# A nanobody against a Rokubacteria PARP-type domain

The target is a PARP-type domain-containing protein from a Candidatus Rokubacteria bacterium, possibly just one domain of it.

Target sequence: MNTQEALRRLIRRKLSDGRLPSDRIPTVWGTPSDGEKCDACDSILAKDQLLMEGTSLAGGRPVQFHVTCFQIWDEERRVLDGEAHRSSS

Its site combines strands (Val28 to Pro32 and Asp48 to Met52), loop residue Ala46 and a helical face (Val67, Thr68, Phe70, Gln71 and Asp74). The binder is a 116-residue nanobody, numbered sequentially rather than by an antibody scheme.

Starting nanobody: QVQLQESGGGLVQAGGSLRLSCAASGNSFSSLLIGWYRQAPGKEREFVAGILNGYSFSADSVKGRFTISRDNAKNTVYLQMNSLKPEDTAVYYCAAEEPLSGEKYWGQGTQVTVSS

Modelled complex:
Amino acid sequence: MNTQEALRRLIRRKLSDGRLPSDRIPTVWGTPSDGEKCDACDSILAKDQLLMEGTSLAGGRPVQFHVTCFQIWDEERRVLDGEAHRSSS
Amino acid sequence: QVQLQESGGGLVQAGGSLRLSCAASGNSFSSLLIGWYRQAPGKEREFVAGILNGYSFSADSVKGRFTISRDNAKNTVYLQMNSLKPEDTAVYYCAAEEPLSGEKYWGQGTQVTVSS
Repeated sequence: MNTQEALRRLIRRKLSDGRLPSDRIPTVWGTPSDGEKCDACDSILAKDQLLMEGTSLAGGRPVQFHVTCFQIWDEERRVLDGEAHRSSS
Repeated sequence: QVQLQESGGGLVQAGGSLRLSCAASGNSFSSLLIGWYRQAPGKEREFVAGILNGYSFSADSVKGRFTISRDNAKNTVYLQMNSLKPEDTAVYYCAAEEPLSGEKYWGQGTQVTVSS
């Protein structure tokens, strides 16, 4: 869909420029939102909209995503990791 | 439209286990965000656990004790509840949500009662 394509491109850009972590998030949990901002799309989650939250292996502040944004982020970070491995082999 | 039916609730002693089932009828079950919620008397409904595609996640309050899983061949999502506590007593609801549109459908609920 056009919205999902636009979101994927934004997330890929944020991964490339370091605004989102590229490392795995080893432990993730879900919670209904109380007005948090999604770190992927920068939109405010509505009250009770589910978000996923966790801290990457690099540490730092927890990141918070819409469920769909988390899925796209996880897919895109793996693609970048796979590209890095292929280049170094 | 998806229709959801919960089952598996009942009375159990603290420390015990239950497995809840959420059976779906209708199209597109595998593409929906399926979640378990619970509502104790006098409290707001709260999220327990959810599953979308291959990603499962849970509320912090049940992490390590509850596990969600999906059997796409049976169009069923399970909530395995272990180490149950009296505070887990609630009506448990299954819900399905279209991930992008947010269109949401609730089951009827199943009662879980954990005695001390």

All structures here, and all verdicts on binding, are computed rather than measured. Each round makes substitutions in the best nanobody so far, the template, and is compared with it.

## Round 1: F57Y

Scoring places F57Y about level with the template in predicted binding. In CDR2, Phe57 lies against target Gly30, Met52 and Val67. Tyrosine trades Gly30 for Phe70 and hydrogen-bonds to Gln71, while binder Glu97 gains a bond to the target's Leu50 backbone. However, binder Tyr55 loses target Phe70 and Asp74 interactions, and binder Phe47 leaves target Pro32. Gains and losses seem to cancel, and the template stays.

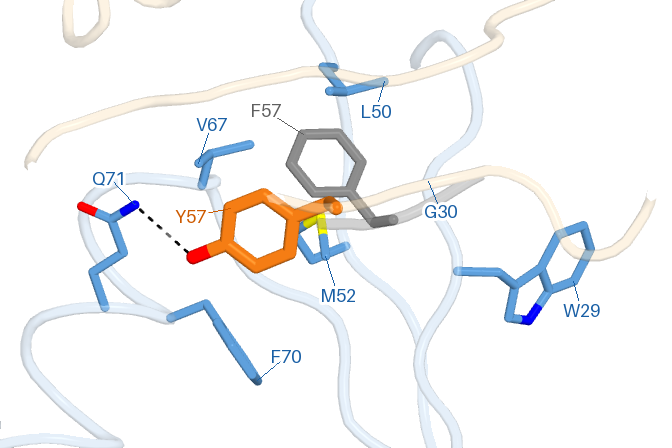
F57Y near target Met52, Val67, Phe70 and Gln71, with the old side chain gray, the new one orange and target residues blue. The close-ups each come from a single predicted structure, whose polar contacts are dashed; some don't hold up in repeat predictions, and the text doesn't count them.

## Round 2: L52P+Y55E+S58N

With L52P+Y55E+S58N, the modelled complex seems more loosely bound. The variant cannot be placed reliably and is dropped. In the template's CDR2, Leu52 contacts target Val67 and Gln71, Tyr55 hydrogen-bonds to target Asp74 and Arg78, and Ser58 pairs backbones with target Gly30. Proline removes a backbone donor and glutamate could repel Asp74, but neither effect is isolated.

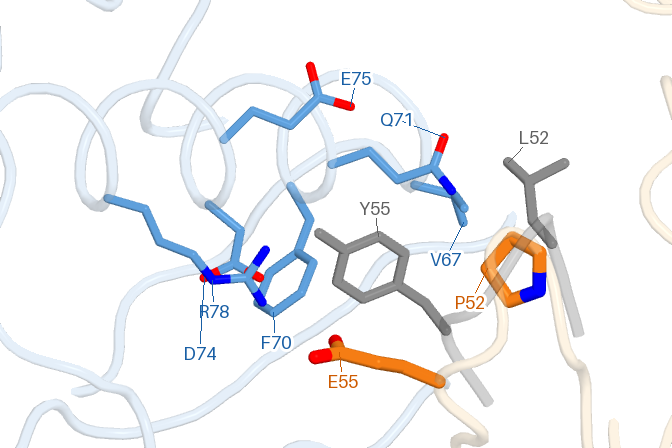
Y55E and L52P overlaid on the template's pose, near target Val67, Gln71, Asp74 and Arg78.

## Round 3: L52F+G54D+S101T

Here's the takeaway for L52F+G54D+S101T: predicted binding improves greatly. Phe52 keeps leucine's contacts with target Val67 and Gln71 and adds Thr68, though the backbone bond to Gln71 goes. Position 54 makes no steady contact before or after, and Thr101 newly grazes target Ala46 and Gln49. Binder Glu97 also bonds to the target's Leu50 backbone. A broader ring covering the helix is a plausible explanation, but credit is shared, and all three enter the template.

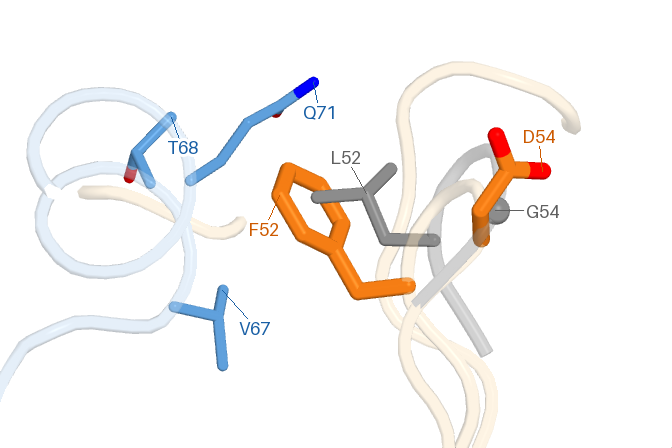
L52F and G54D, with target Val67, Thr68 and Gln71.

## Round 4: E98D

From what the model says, E98D likely enhances binding. Glu98 in CDR3 only brushes target Gln49, and the shorter aspartate has no steady partner, so the contacts do not explain the gain. Asp98 is carried forward.

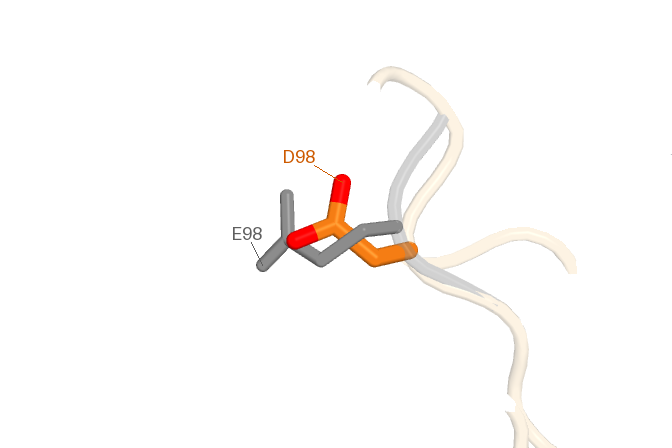
E98D, with no target residue close enough to be drawn.

## Round 5: N53R+D54G+K104Y

Here's my read on N53R+D54G+K104Y: probably a large loss in predicted affinity. No trustworthy placement emerges, and the template stands. Binder Asn53 had hydrogen-bonded to target Gln71, and Lys104 to the target's Asp48 backbone, while Asp54 had no steady contact. Bulkier replacements may spoil either bond, but this round cannot apportion blame.

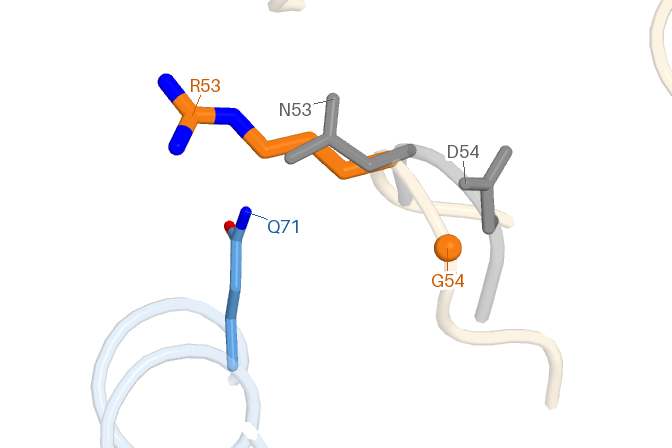
N53R and D54G overlaid on the template's pose, beside target Gln71.

## Round 6: L33I+S56P

Scoring places L33I+S56P above the template in predicted binding. In CDR1, Ile33 keeps leucine's contact with target Val67 but loses Leu50. Binder Phe57 picks up Leu50 while leaving target Val28 and Trp29, and binder Asp60 now meets Trp29. Position 56 has no steady contact either way; proline may stiffen CDR2, though that is conjecture. Both substitutions are kept.

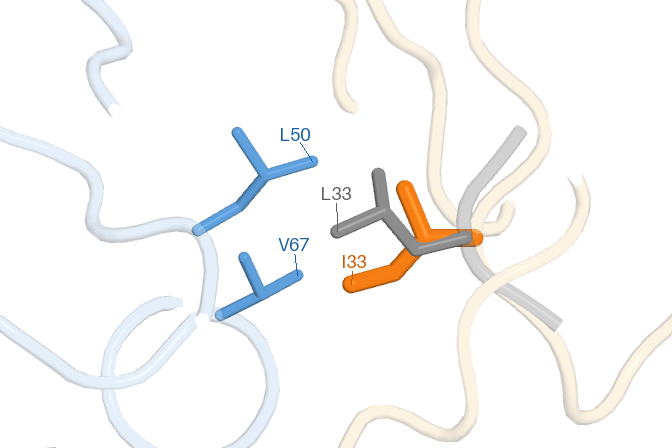
L33I, with target Leu50 and Val67.

## Round 7: I33L+S58W+L100Y

With I33L+S58W+L100Y, the modelled complex seems more tightly bound. Restored Leu33 still contacts target Val67. Trp58 keeps serine's backbone pairing with target Gly30, extends it to Val28 and lies against Trp29, and binder Phe57 regains Val28. Tyr100 retains leucine's backbone bond to target Gln49 and adds contact with Thr68. The rings plausibly bury more surface around these backbone bonds, although their contributions are not separated. This becomes the template.

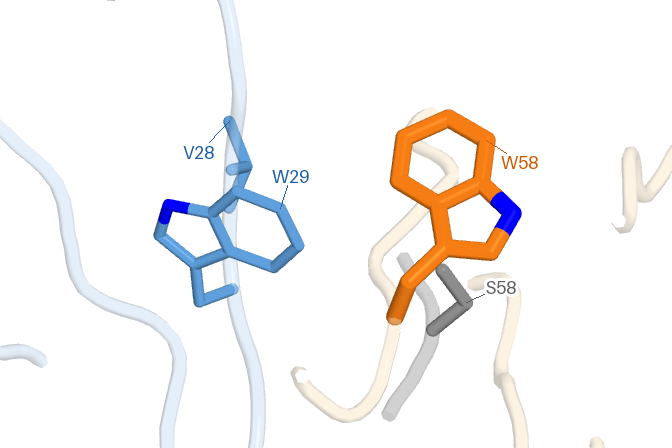
S58W, with target Val28 and Trp29.

## Round 8: P56M+P99K

The takeaway for P56M+P99K is that predicted binding deteriorates sharply. The model cannot settle on a binding mode, and the pair is discarded. Binder Pro56 only skims target Val28, whereas Pro99 makes a backbone bond to target Gln49 and rests against Thr68. Losing either proline could loosen its loop.

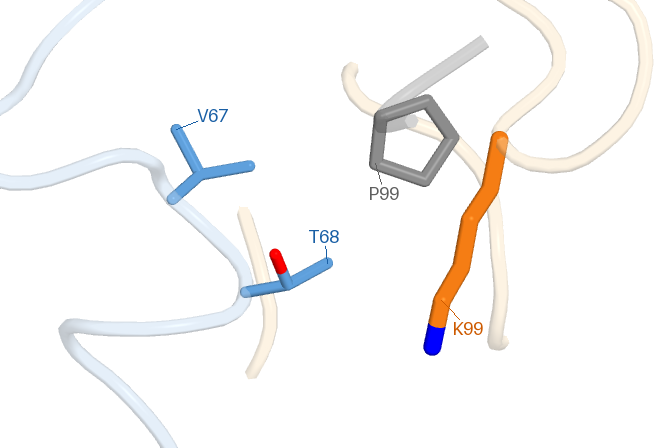
P99K overlaid on the template's pose, near target Val67 and Thr68.

## Round 9: P99K

From what the model says, P99K alone likely diminishes binding severely. Again the placement is unreliable and the template stays. This substitution is enough to account for the previous round, leaving P56M's effect unknown. Proline probably shapes CDR3 for its bond to target Gln49 and fits against Thr68 better than a flexible, charged lysine.

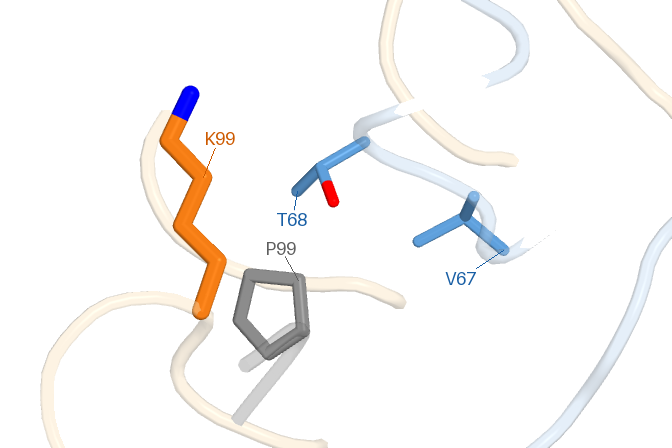
P99K alone, overlaid on the template's pose beside target Val67 and Thr68.

## Round 10: F52L+W58S+Y100L

My read on F52L+W58S+Y100L is probably a large loss in predicted affinity. Restoring these starting residues shifts the nanobody. Leu52 exchanges target Val67, Thr68 and Gln71 for Met52 and Phe70, and Ser58 keeps only the Gly30 pairing. Leu100 leaves target Gln49 and Thr68 for Gln4, Gln71 and Ile72.

Binder Asp54 gains a salt bridge to target Arg78, but binder Glu97 loses its bond to target Leu50. Together, the rings appear to hold the nanobody in register, and they are retained.

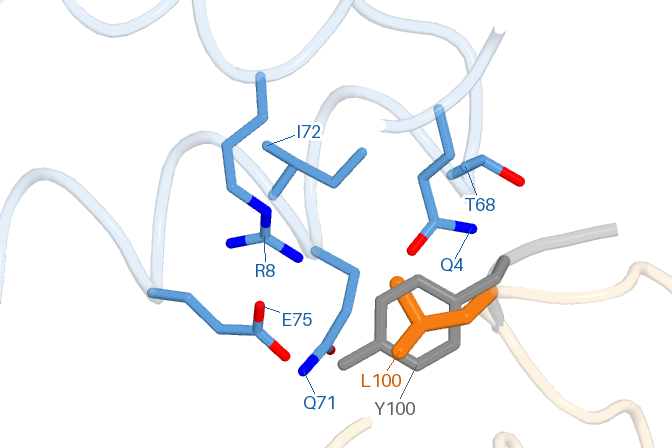
Y100L with the template overlaid on the new pose, near target Gln4, Thr68, Gln71 and Ile72.

## Round 11: E97Q+G102K

Scoring places E97Q+G102K far below the template in predicted binding. Glu97 touches target Leu50 and bonds to its backbone; Gln97 does neither steadily. Lys102, like glycine, only grazes target Gln49. Binder Pro99, Tyr100 and Lys104 also lose their bonds to target Gln49 and Asp48. The carboxylate may anchor this CDR3 network, or glycine may permit the loop's shape. Neither substitution is kept.

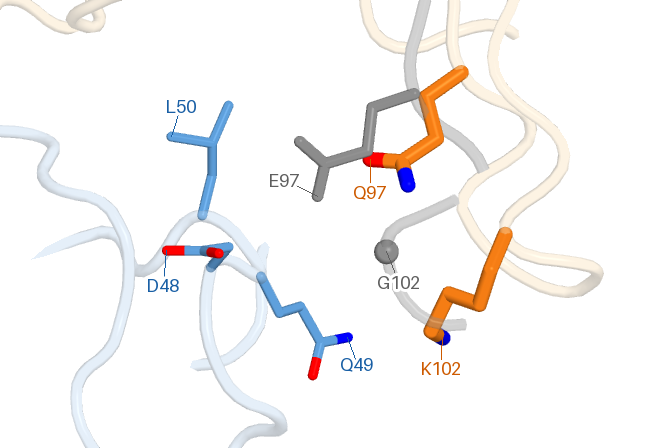
E97Q and G102K, with target Asp48, Gln49 and Leu50.

## Round 12: F57Y+A59L

With F57Y+A59L, the modelled complex seems much more loosely bound. It has no dependable geometry and is set aside. Binder Phe57 now sits among target Val28, Gly30, Leu50 and Met52, and Ala59 lightly touches target Trp29 and Gly30. Since F57Y was roughly neutral earlier, crowding by leucine is a suspect, but the ring's changed surroundings may also disfavor a hydroxyl.

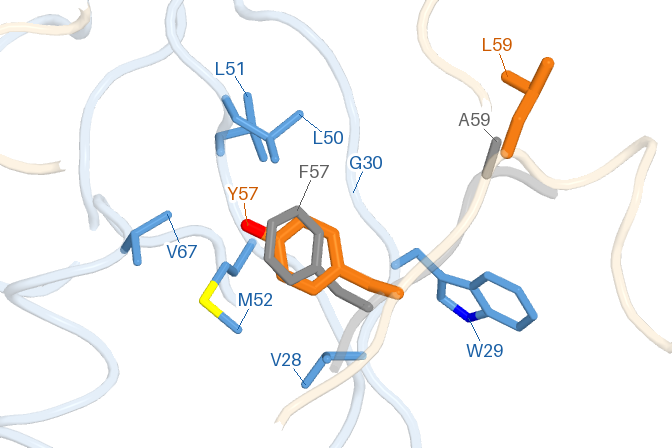
F57Y and A59L, with target Val28, Trp29, Gly30, Leu50 and Met52.

## Round 13: K104Y

The takeaway for K104Y is that predicted binding falls steeply. The model gives no credible placement, so Lys104 stays. Its long, flexible side chain and terminal amine suit the bond to the target's Asp48 backbone, which a rigid, neutral tyrosine probably cannot reproduce. This substitution could by itself explain round 5.

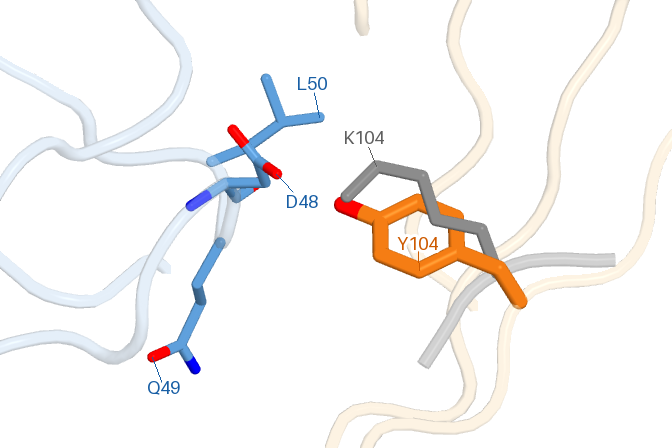
K104Y overlaid on the template's pose, near target Asp48, Gln49 and Leu50.

## Round 14: N53R+F57W+Y100K

From what the model says, N53R+F57W+Y100K likely weakens binding greatly. Its position on the target is uncertain, and it is dropped. The substitutions put at risk Asn53's bond to target Gln71, Phe57's fit against the strands and Tyr100's contact with target Thr68. Tryptophan may be too large and lysine a poor stand-in for a ring, but none is tested alone.

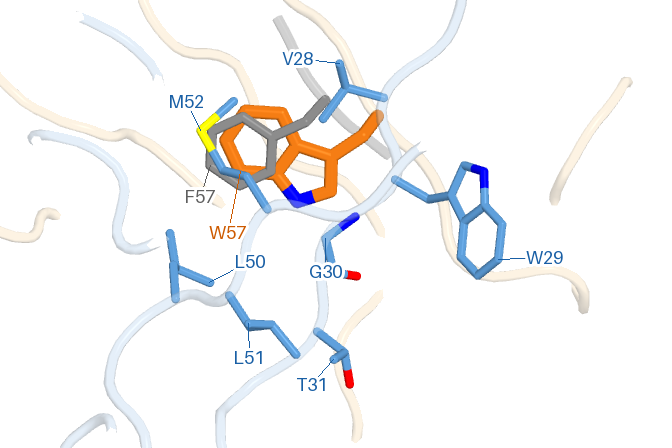
F57W, with target Val28, Gly30, Leu50 and Met52.

## Round 15: F52L+E97Q+Y100L

My read on F52L+E97Q+Y100L is probably a major drop in predicted affinity. The nanobody shifts much as in round 10, despite keeping Trp58. Leu52 moves to target Met52 and Phe70, Leu100 moves to target Gln4, Gln71 and Ile72, and Gln97 leaves target Leu50, just brushing Val67. The salt bridge from binder Asp54 to target Arg78 returns without rescuing the design. Both shifted variants lack Phe52 and Tyr100, suggesting that one or both set the register. The template stands.

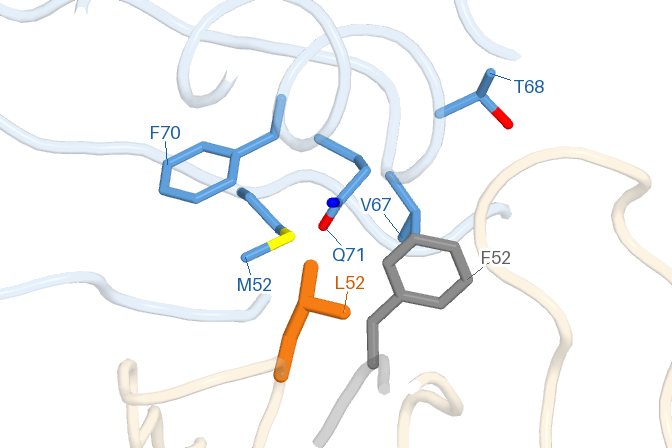
F52L, with target Met52, Val67, Thr68, Phe70 and Gln71.

## Round 16: P99I+G102S+K104Y

Scoring places P99I+G102S+K104Y far below the template in predicted binding. No reliable arrangement is found, and the variant is discarded. Binder Pro99 had engaged target Gln49 and Thr68, Gly102 had grazed Gln49, and Lys104 had bonded to target Asp48. K104Y is very damaging alone, so little can be concluded about Ile99 or Ser102.

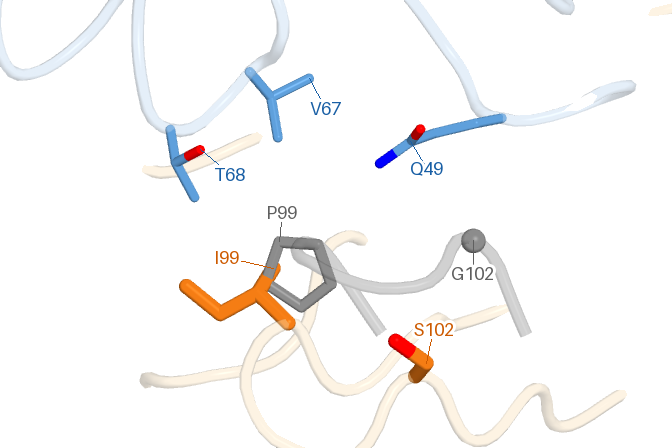
P99I and G102S overlaid on the template's pose, near target Gln49, Val67 and Thr68.

## The resulting design

The best design is the template from round 7, carrying L52F+G54D+S56P+S58W+E98D+L100Y+S101T. It is predicted to bind far better than the start, with a confidently modelled interface.

Final nanobody: QVQLQESGGGLVQAGGSLRLSCAASGNSFSSLLIGWYRQAPGKEREFVAGIFNDYPFWADSVKGRFTISRDNAKNTVYLQMNSLKPEDTAVYYCAAEDPYTGEKYWGQGTQVTVSS

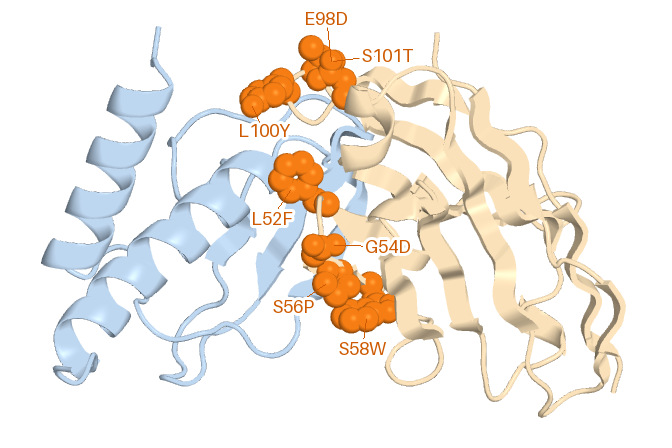
The whole final complex, with the target pale blue, the binder pale orange and side chains that differ from the start as orange spheres.

## What this target wants from a binder

The predictions favor aromatic cover around backbone hydrogen bonds. On the target's helix, binder Phe52 covers Val67, Thr68 and Gln71, Tyr100 meets Thr68, and Tyr55 lies along Phe70, Gln71 and Asp74. Aliphatic Leu33 and small, polar Asn53 complete that face. On the strands, binder Trp58 pairs with target Val28 and Gly30 and contacts Trp29, while Phe47 and Phe57 cover target Gly30 and Leu50.

In CDR3, the predictions favor proline at 99, lysine at 104 and probably glutamate at 97, which bond to target Gln49, Asp48 and Leu50 respectively. The clearest substitutions to avoid are P99K and K104Y, each very damaging alone. Evidence from combinations also argues against shrinking the rings at 52 and 100 together, or adding bulk at 57 and 59.